# Side-chain swaps in a nanobody against a DUF433 protein

The starting design is a 116-residue nanobody (VHH) modelled against a largely helical surface of a bacterial DUF433 domain-containing protein.

Target sequence: MSTASTTSTTYEHVQIDTQGTPIIAGTTMKIVELVMAQMAHGWSPEELHFQHPYLTLGQIHSALAYYWDHKEELDADIERRWQYAEETRRKAGASPLAAKLRSQGLLS

Starting nanobody: EVQLVESGGGLVQPGRSLTLSCAASGFMFGGFTLGWYRQAPGKQRELVAAINGIFNRVADSVKGRFTISRDNAKNSIYLQMNSLRPEDTALYYCAAHDGEEYDQYWGQGTQVTVSS

Residues are numbered sequentially along each chain, without an antibody numbering scheme. In CDR1, M28 lies against target E33, A37 and H52. In CDR2, I54 meets target M36, Y67 and D75, F55 covers target I78, E79 and W82, and R57 forms a salt bridge with that same E79. CDR3 reaches target K30 and the stretch from R81 to T88. The framework also takes part, with Y37 and L47 at target W82, and R70 and N72 at target A40.

All structures and binding outcomes here are predictions drawn from a modelled interface, and none is measured. Each mutant is made from the running best, initially the starting design, and compared with it.

## F55->Y

This swap adds a hydroxyl to the CDR2 ring that rests on target I78, E79 and W82. According to the structural model, F55->Y greatly decreases binding to the target. The mutant cannot be placed reliably, so its contacts are unknown, but the hydroxyl may be hard to accommodate in a partly nonpolar site.

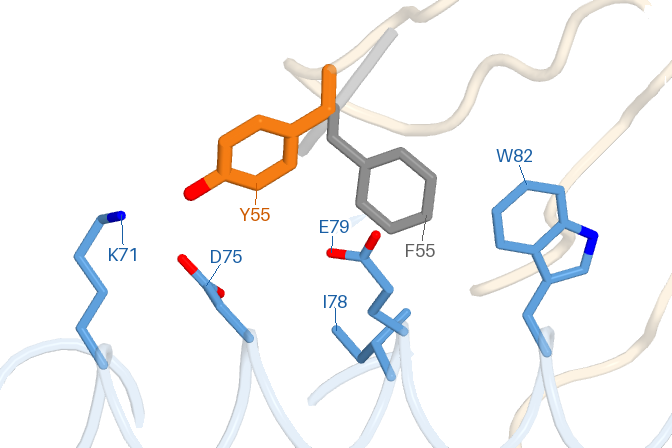
F55->Y laid onto the earlier pose near target I78, E79 and W82, with the old side chain gray, the new one orange and target residues blue. Only one of the repeated predictions is pictured each time, with dashes for its possible hydrogen bonds; the text counts only contacts that most of the models share.

## G99->Q

G99 in CDR3 has no side chain and only grazes target R81. With G99->Q, predicted binding comes out stronger than for the running best, and the swap is carried forward.

The glutamine forms a hydrogen bond to the backbone of target I78, and the pose shifts. Binder H97 moves from target R81 to R89 and binder W106 gains target P96, while binder Y37 loses its hydrogen bond to target W82. Filling vacant space probably helps, although the shift may contribute too.

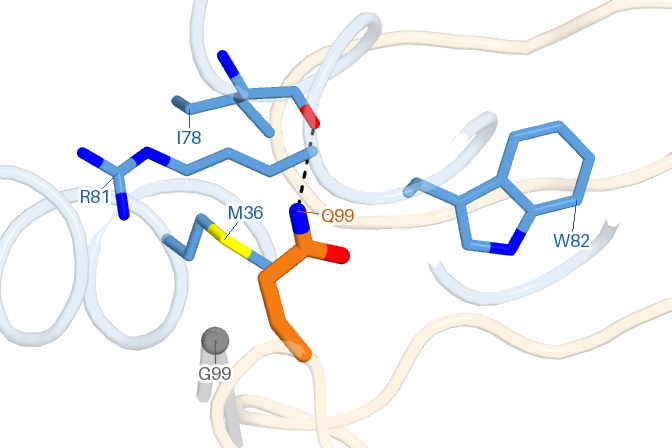
G99->Q with target M36, I78, R81 and W82.

## M28->V

In the shifted pose, M28 of CDR1 leans on target H41. The M28->V variant is predicted to show far weaker binding than the running best. No dependable arrangement of the complex emerges. The short, branched valine may lack the reach of methionine.

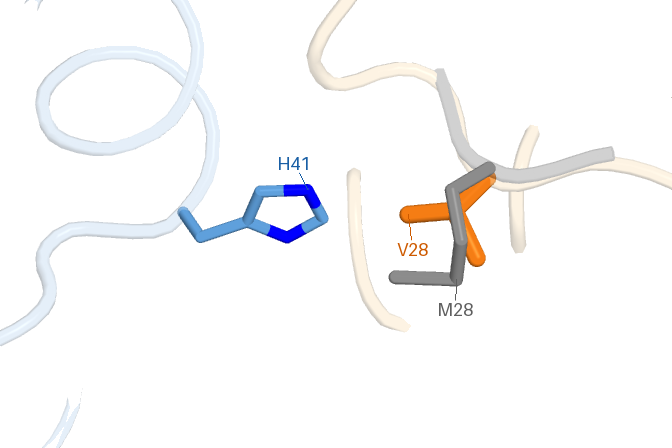
M28->V overlaid on the earlier pose beside target H41.

## F55->N

Here a small amide replaces the CDR2 ring that covers target I78, E79 and W82. What F55->N does, in the prediction, is reduce binding sharply. The mutant's position on the target is uncertain. Since tyrosine also fares badly, the site seems to prefer a large side chain without a polar group.

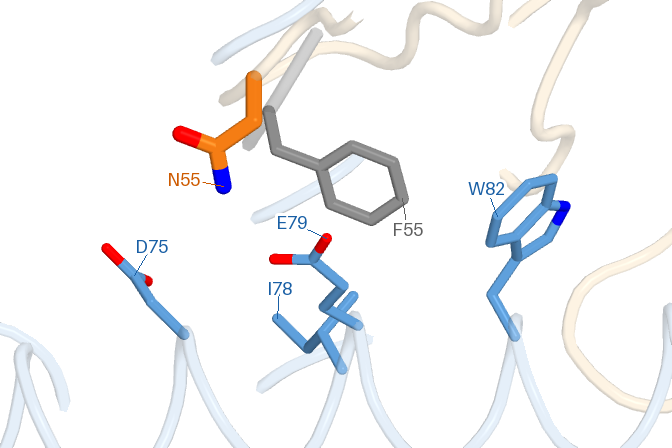
F55->N overlaid on the earlier pose with target D75, I78, E79 and W82.

## I54->W

I54 of CDR2 is nestled among target M36, Y67, D75 and I78. According to the structural model, I54->W strongly decreases binding to the target. No trustworthy pose results. Tryptophan is still hydrophobic, so its bulk is the likelier problem in a space bordered by several helical residues.

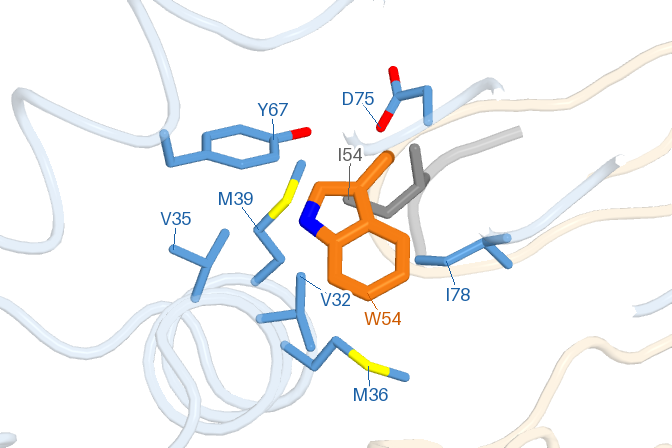
I54->W among target residues including M36, Y67, D75 and I78.

## H97->K

H97 in CDR3 lies against target W82 and R89 and forms hydrogen bonds with both. With H97->K, computed binding comes out much weaker than for the running best. The interface is left unresolved. Lysine probably cannot reproduce the ring's hydrogen bonds, and it would bring a positive charge close to target R89.

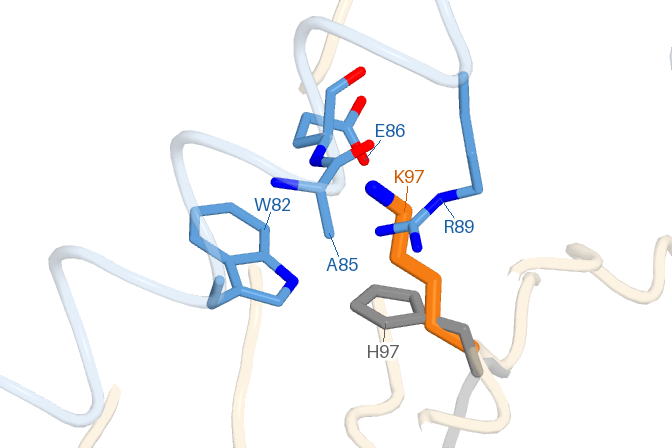
H97->K laid onto the earlier pose with target W82, A85, E86 and R89.

## T33->V

T33 in CDR1 touches target W82, and valine keeps its shape while exchanging a hydroxyl for a methyl. The T33->V variant is expected to bind far more weakly than the running best. It has no reliable placement, and the contacts do not explain so large an effect. The hydroxyl may help to maintain the nanobody's local structure.

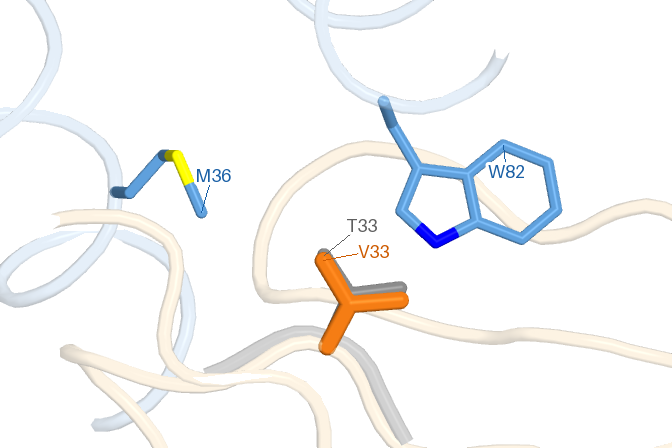
T33->V overlaid on the earlier pose near target M36 and W82.

## H97->W

This swap puts a larger ring in place of the CDR3 histidine bonded to target W82 and R89. What H97->W does, as modelled, is reduce binding severely. The mutant settles into no clear pose. Taken with the lysine result, this suggests that both the compact size and the hydrogen-bonding pattern of histidine matter.

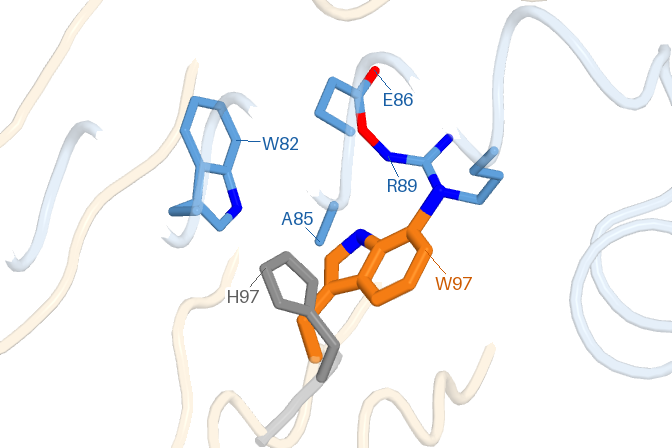
H97->W with target W82, A85, E86 and R89.

## G53->Y

G53 in CDR2 makes only glancing contact with target M36, M39 and A40. According to the structural model, G53->Y decreases binding to the target. The geometry is too uncertain to assign new contacts, but the loop probably runs too close to the target helix to admit an aromatic ring.

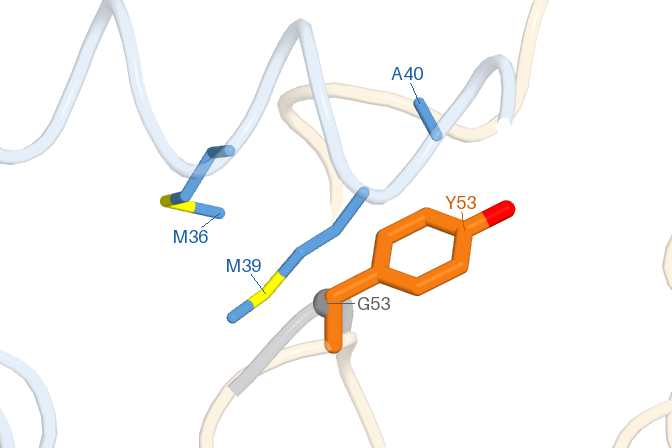
G53->Y beside target M36, M39 and A40.

## G53->S

Serine is a much smaller addition at the same glycine, facing target M36, M39 and A40. With G53->S, predicted binding comes out about equal to the running best, which keeps its glycine. The serine forms a hydrogen bond to the backbone of target M36, while binder W106 loses contact with target P96. A small side chain apparently fits without offering a net gain.

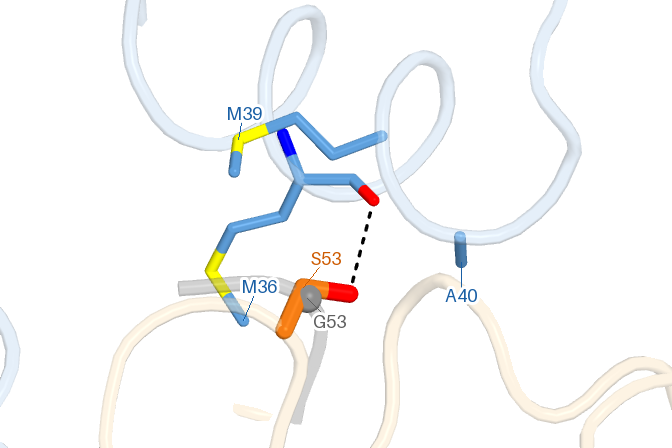
G53->S beside target M36, M39 and A40.

## I54->Y

Tyrosine replaces the CDR2 isoleucine that sits among target M36, Y67, D75 and I78. The I54->Y variant is predicted to show much weaker binding than the running best. As with tryptophan, no convincing complex is obtained, which supports the idea that this recess suits a compact aliphatic group.

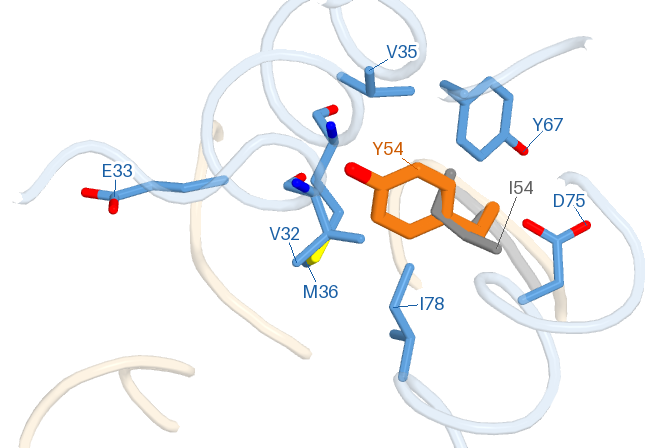
I54->Y laid onto the earlier pose among target residues including M36, Y67, D75 and I78.

## M28->K

Lysine is long and flexible like the CDR1 methionine that touches target H41, but it ends in a charge. What M28->K does, by computation, is reduce binding steeply. Its contacts cannot be established. Since neither valine nor lysine serves, the position may need length and nonpolar character together.

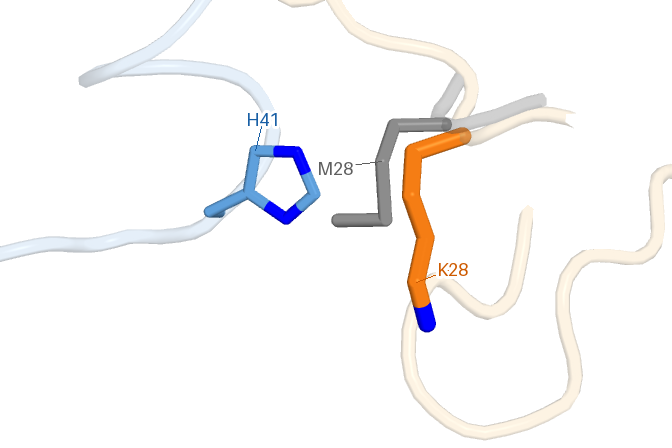
M28->K overlaid on the earlier pose beside target H41.

## D98->Y

D98 in CDR3 makes no consistent contact with the target. According to the structural model, D98->Y greatly increases binding, and the running best now carries D98->Y + G99->Q.

The tyrosine lies against target E33 and forms a hydrogen bond with it. The gain plausibly comes from this contact and from removing a negative charge near an acidic residue. Elsewhere, binder Q99 transfers its hydrogen bond from target I78 to K30, binder M28 reaches target W43, and binder Q44 bonds to the backbone of target R90. Binder T33 and E100 no longer rest against target W82 and K30, respectively.

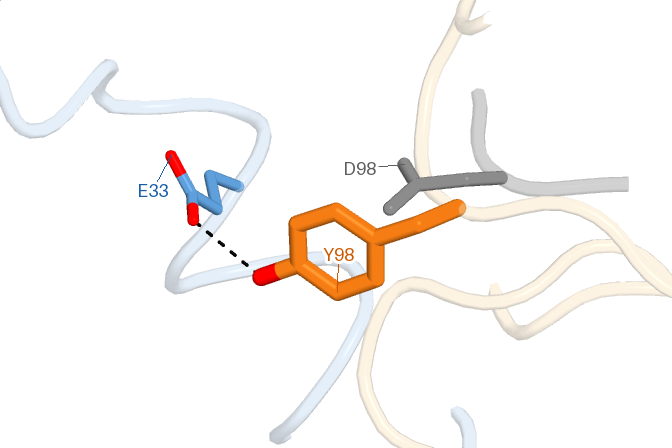
D98->Y with target E33.

## Q99->F

Q99 in CDR3 now bonds to target K30 and lies alongside target E33. With Q99->F, modelled binding comes out stronger than for the running best, and phenylalanine is carried forward with binder Y98.

The ring contacts target K30, V32, E33, M36 and I78, spanning two helices. Binder I54 gains target Y67 while leaving target M39 and I78, and binder E100 moves against that I78. Burying this largely nonpolar patch seems to be worth more than the glutamine's hydrogen bond.

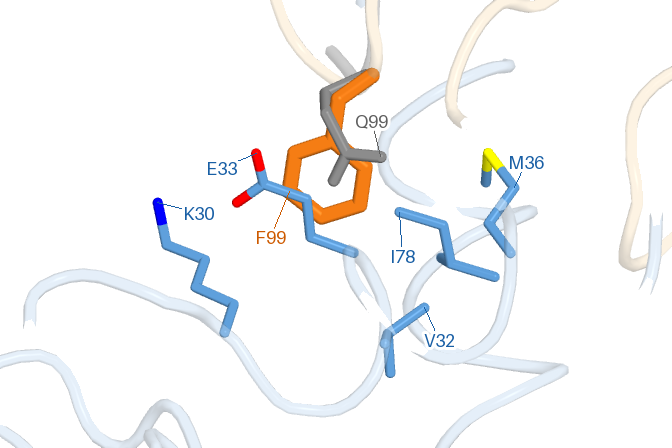
Q99->F with target K30, V32, E33, M36 and I78.

## G53->V

This swap adds a branched side chain where the CDR2 glycine skims target M36, M39 and A40. The G53->V variant is expected to show weaker binding than the running best. Valine makes fuller contact with all three residues, and binder I54 regains target M39 and I78. However, binder R70 loses both its hydrogen bond and its packing with target A40, and binder M28 leaves target W43. Side chains larger than serine may wedge the neighbouring surfaces apart.

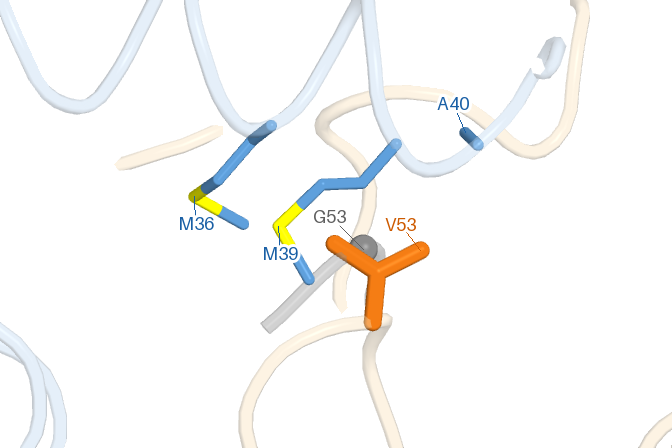
G53->V beside target M36, M39 and A40.

## F32->E

F32 in CDR1 only brushes target M36. What F32->E does, in the model, is reduce binding drastically. The glutamate finds no lasting partner on the target. Despite some added contacts elsewhere, binder G30 loses its backbone hydrogen bond to target H41, and binder R70 parts from target A40. The phenylalanine probably supports CDR1 from within, a role that a charged side chain would fill poorly.

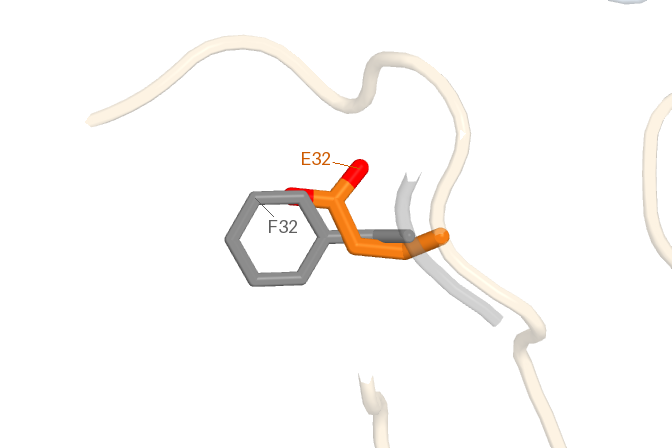
F32->E, with no target residue close enough to be drawn.

## G31->A

G31 in CDR1 lies just within reach of target M36 and A37. According to the structural model, G31->A leaves binding essentially unaffected, and the running best is unchanged. The alanine touches target E33 and M36, and binder L47 gains target E86, but binder R70 loses its hydrogen bond to the backbone of target A40. These changes may roughly cancel.

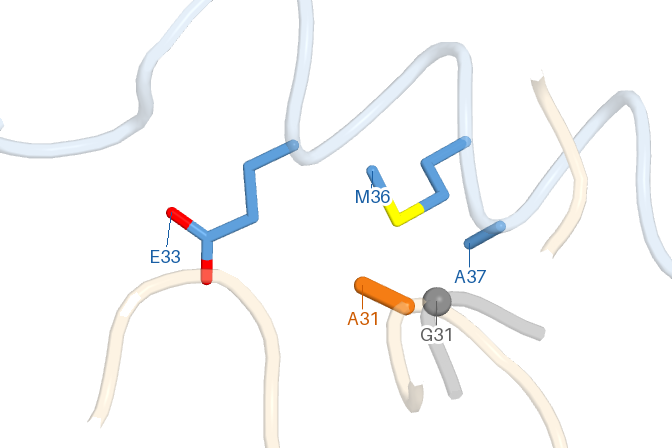
G31->A with target E33, M36 and A37.

## D98->Y + G99->F and the preferences of the target

The best design overall differs from the start by D98->Y + G99->F, the latter reached by way of glutamine. It is predicted to bind far more strongly than the starting design, and its interface is modelled with confidence.

Final nanobody: EVQLVESGGGLVQPGRSLTLSCAASGFMFGGFTLGWYRQAPGKQRELVAAINGIFNRVADSVKGRFTISRDNAKNSIYLQMNSLRPEDTALYYCAAHYFEEYDQYWGQGTQVTVSS

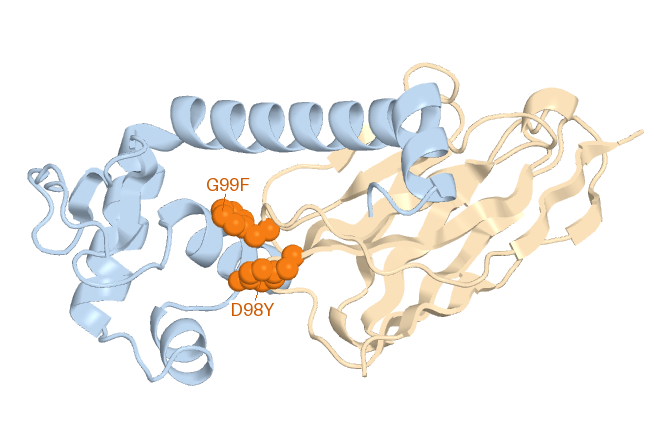
The whole final complex, with the target pale blue, the binder pale orange and the side chains from D98->Y + G99->F as orange spheres.

The predictions favor a binder that covers the nonpolar surface around target M36, I78 and W82 and meets the surrounding charged residues with polar groups. In CDR3, this means tyrosine at 98 against target E33 and phenylalanine at 99 between target V32, M36 and I78. In CDR2, it means a compact isoleucine at 54 and a plain phenylalanine ring at 55. Salt bridges from binder R57 to target E79 and from binder E100 to target R81 accompany these contacts, as do framework hydrogen bonds to target A40, E86 and R90, although no swap tests them directly.

The predictions also favor keeping the binder's long, nonpolar M28 and its compact, polar H97, along with F32 and T33, even though several of these make little direct contact in the final model. Small additions, alanine at binder position 31 or serine at 53, are tolerated without benefit. The binder changes they disfavor are large rings at 54 or 97, branched or bulky groups at 53, polar groups at 55, valine at 28 or 33, lysine at 28 or 97, and glutamate at 32.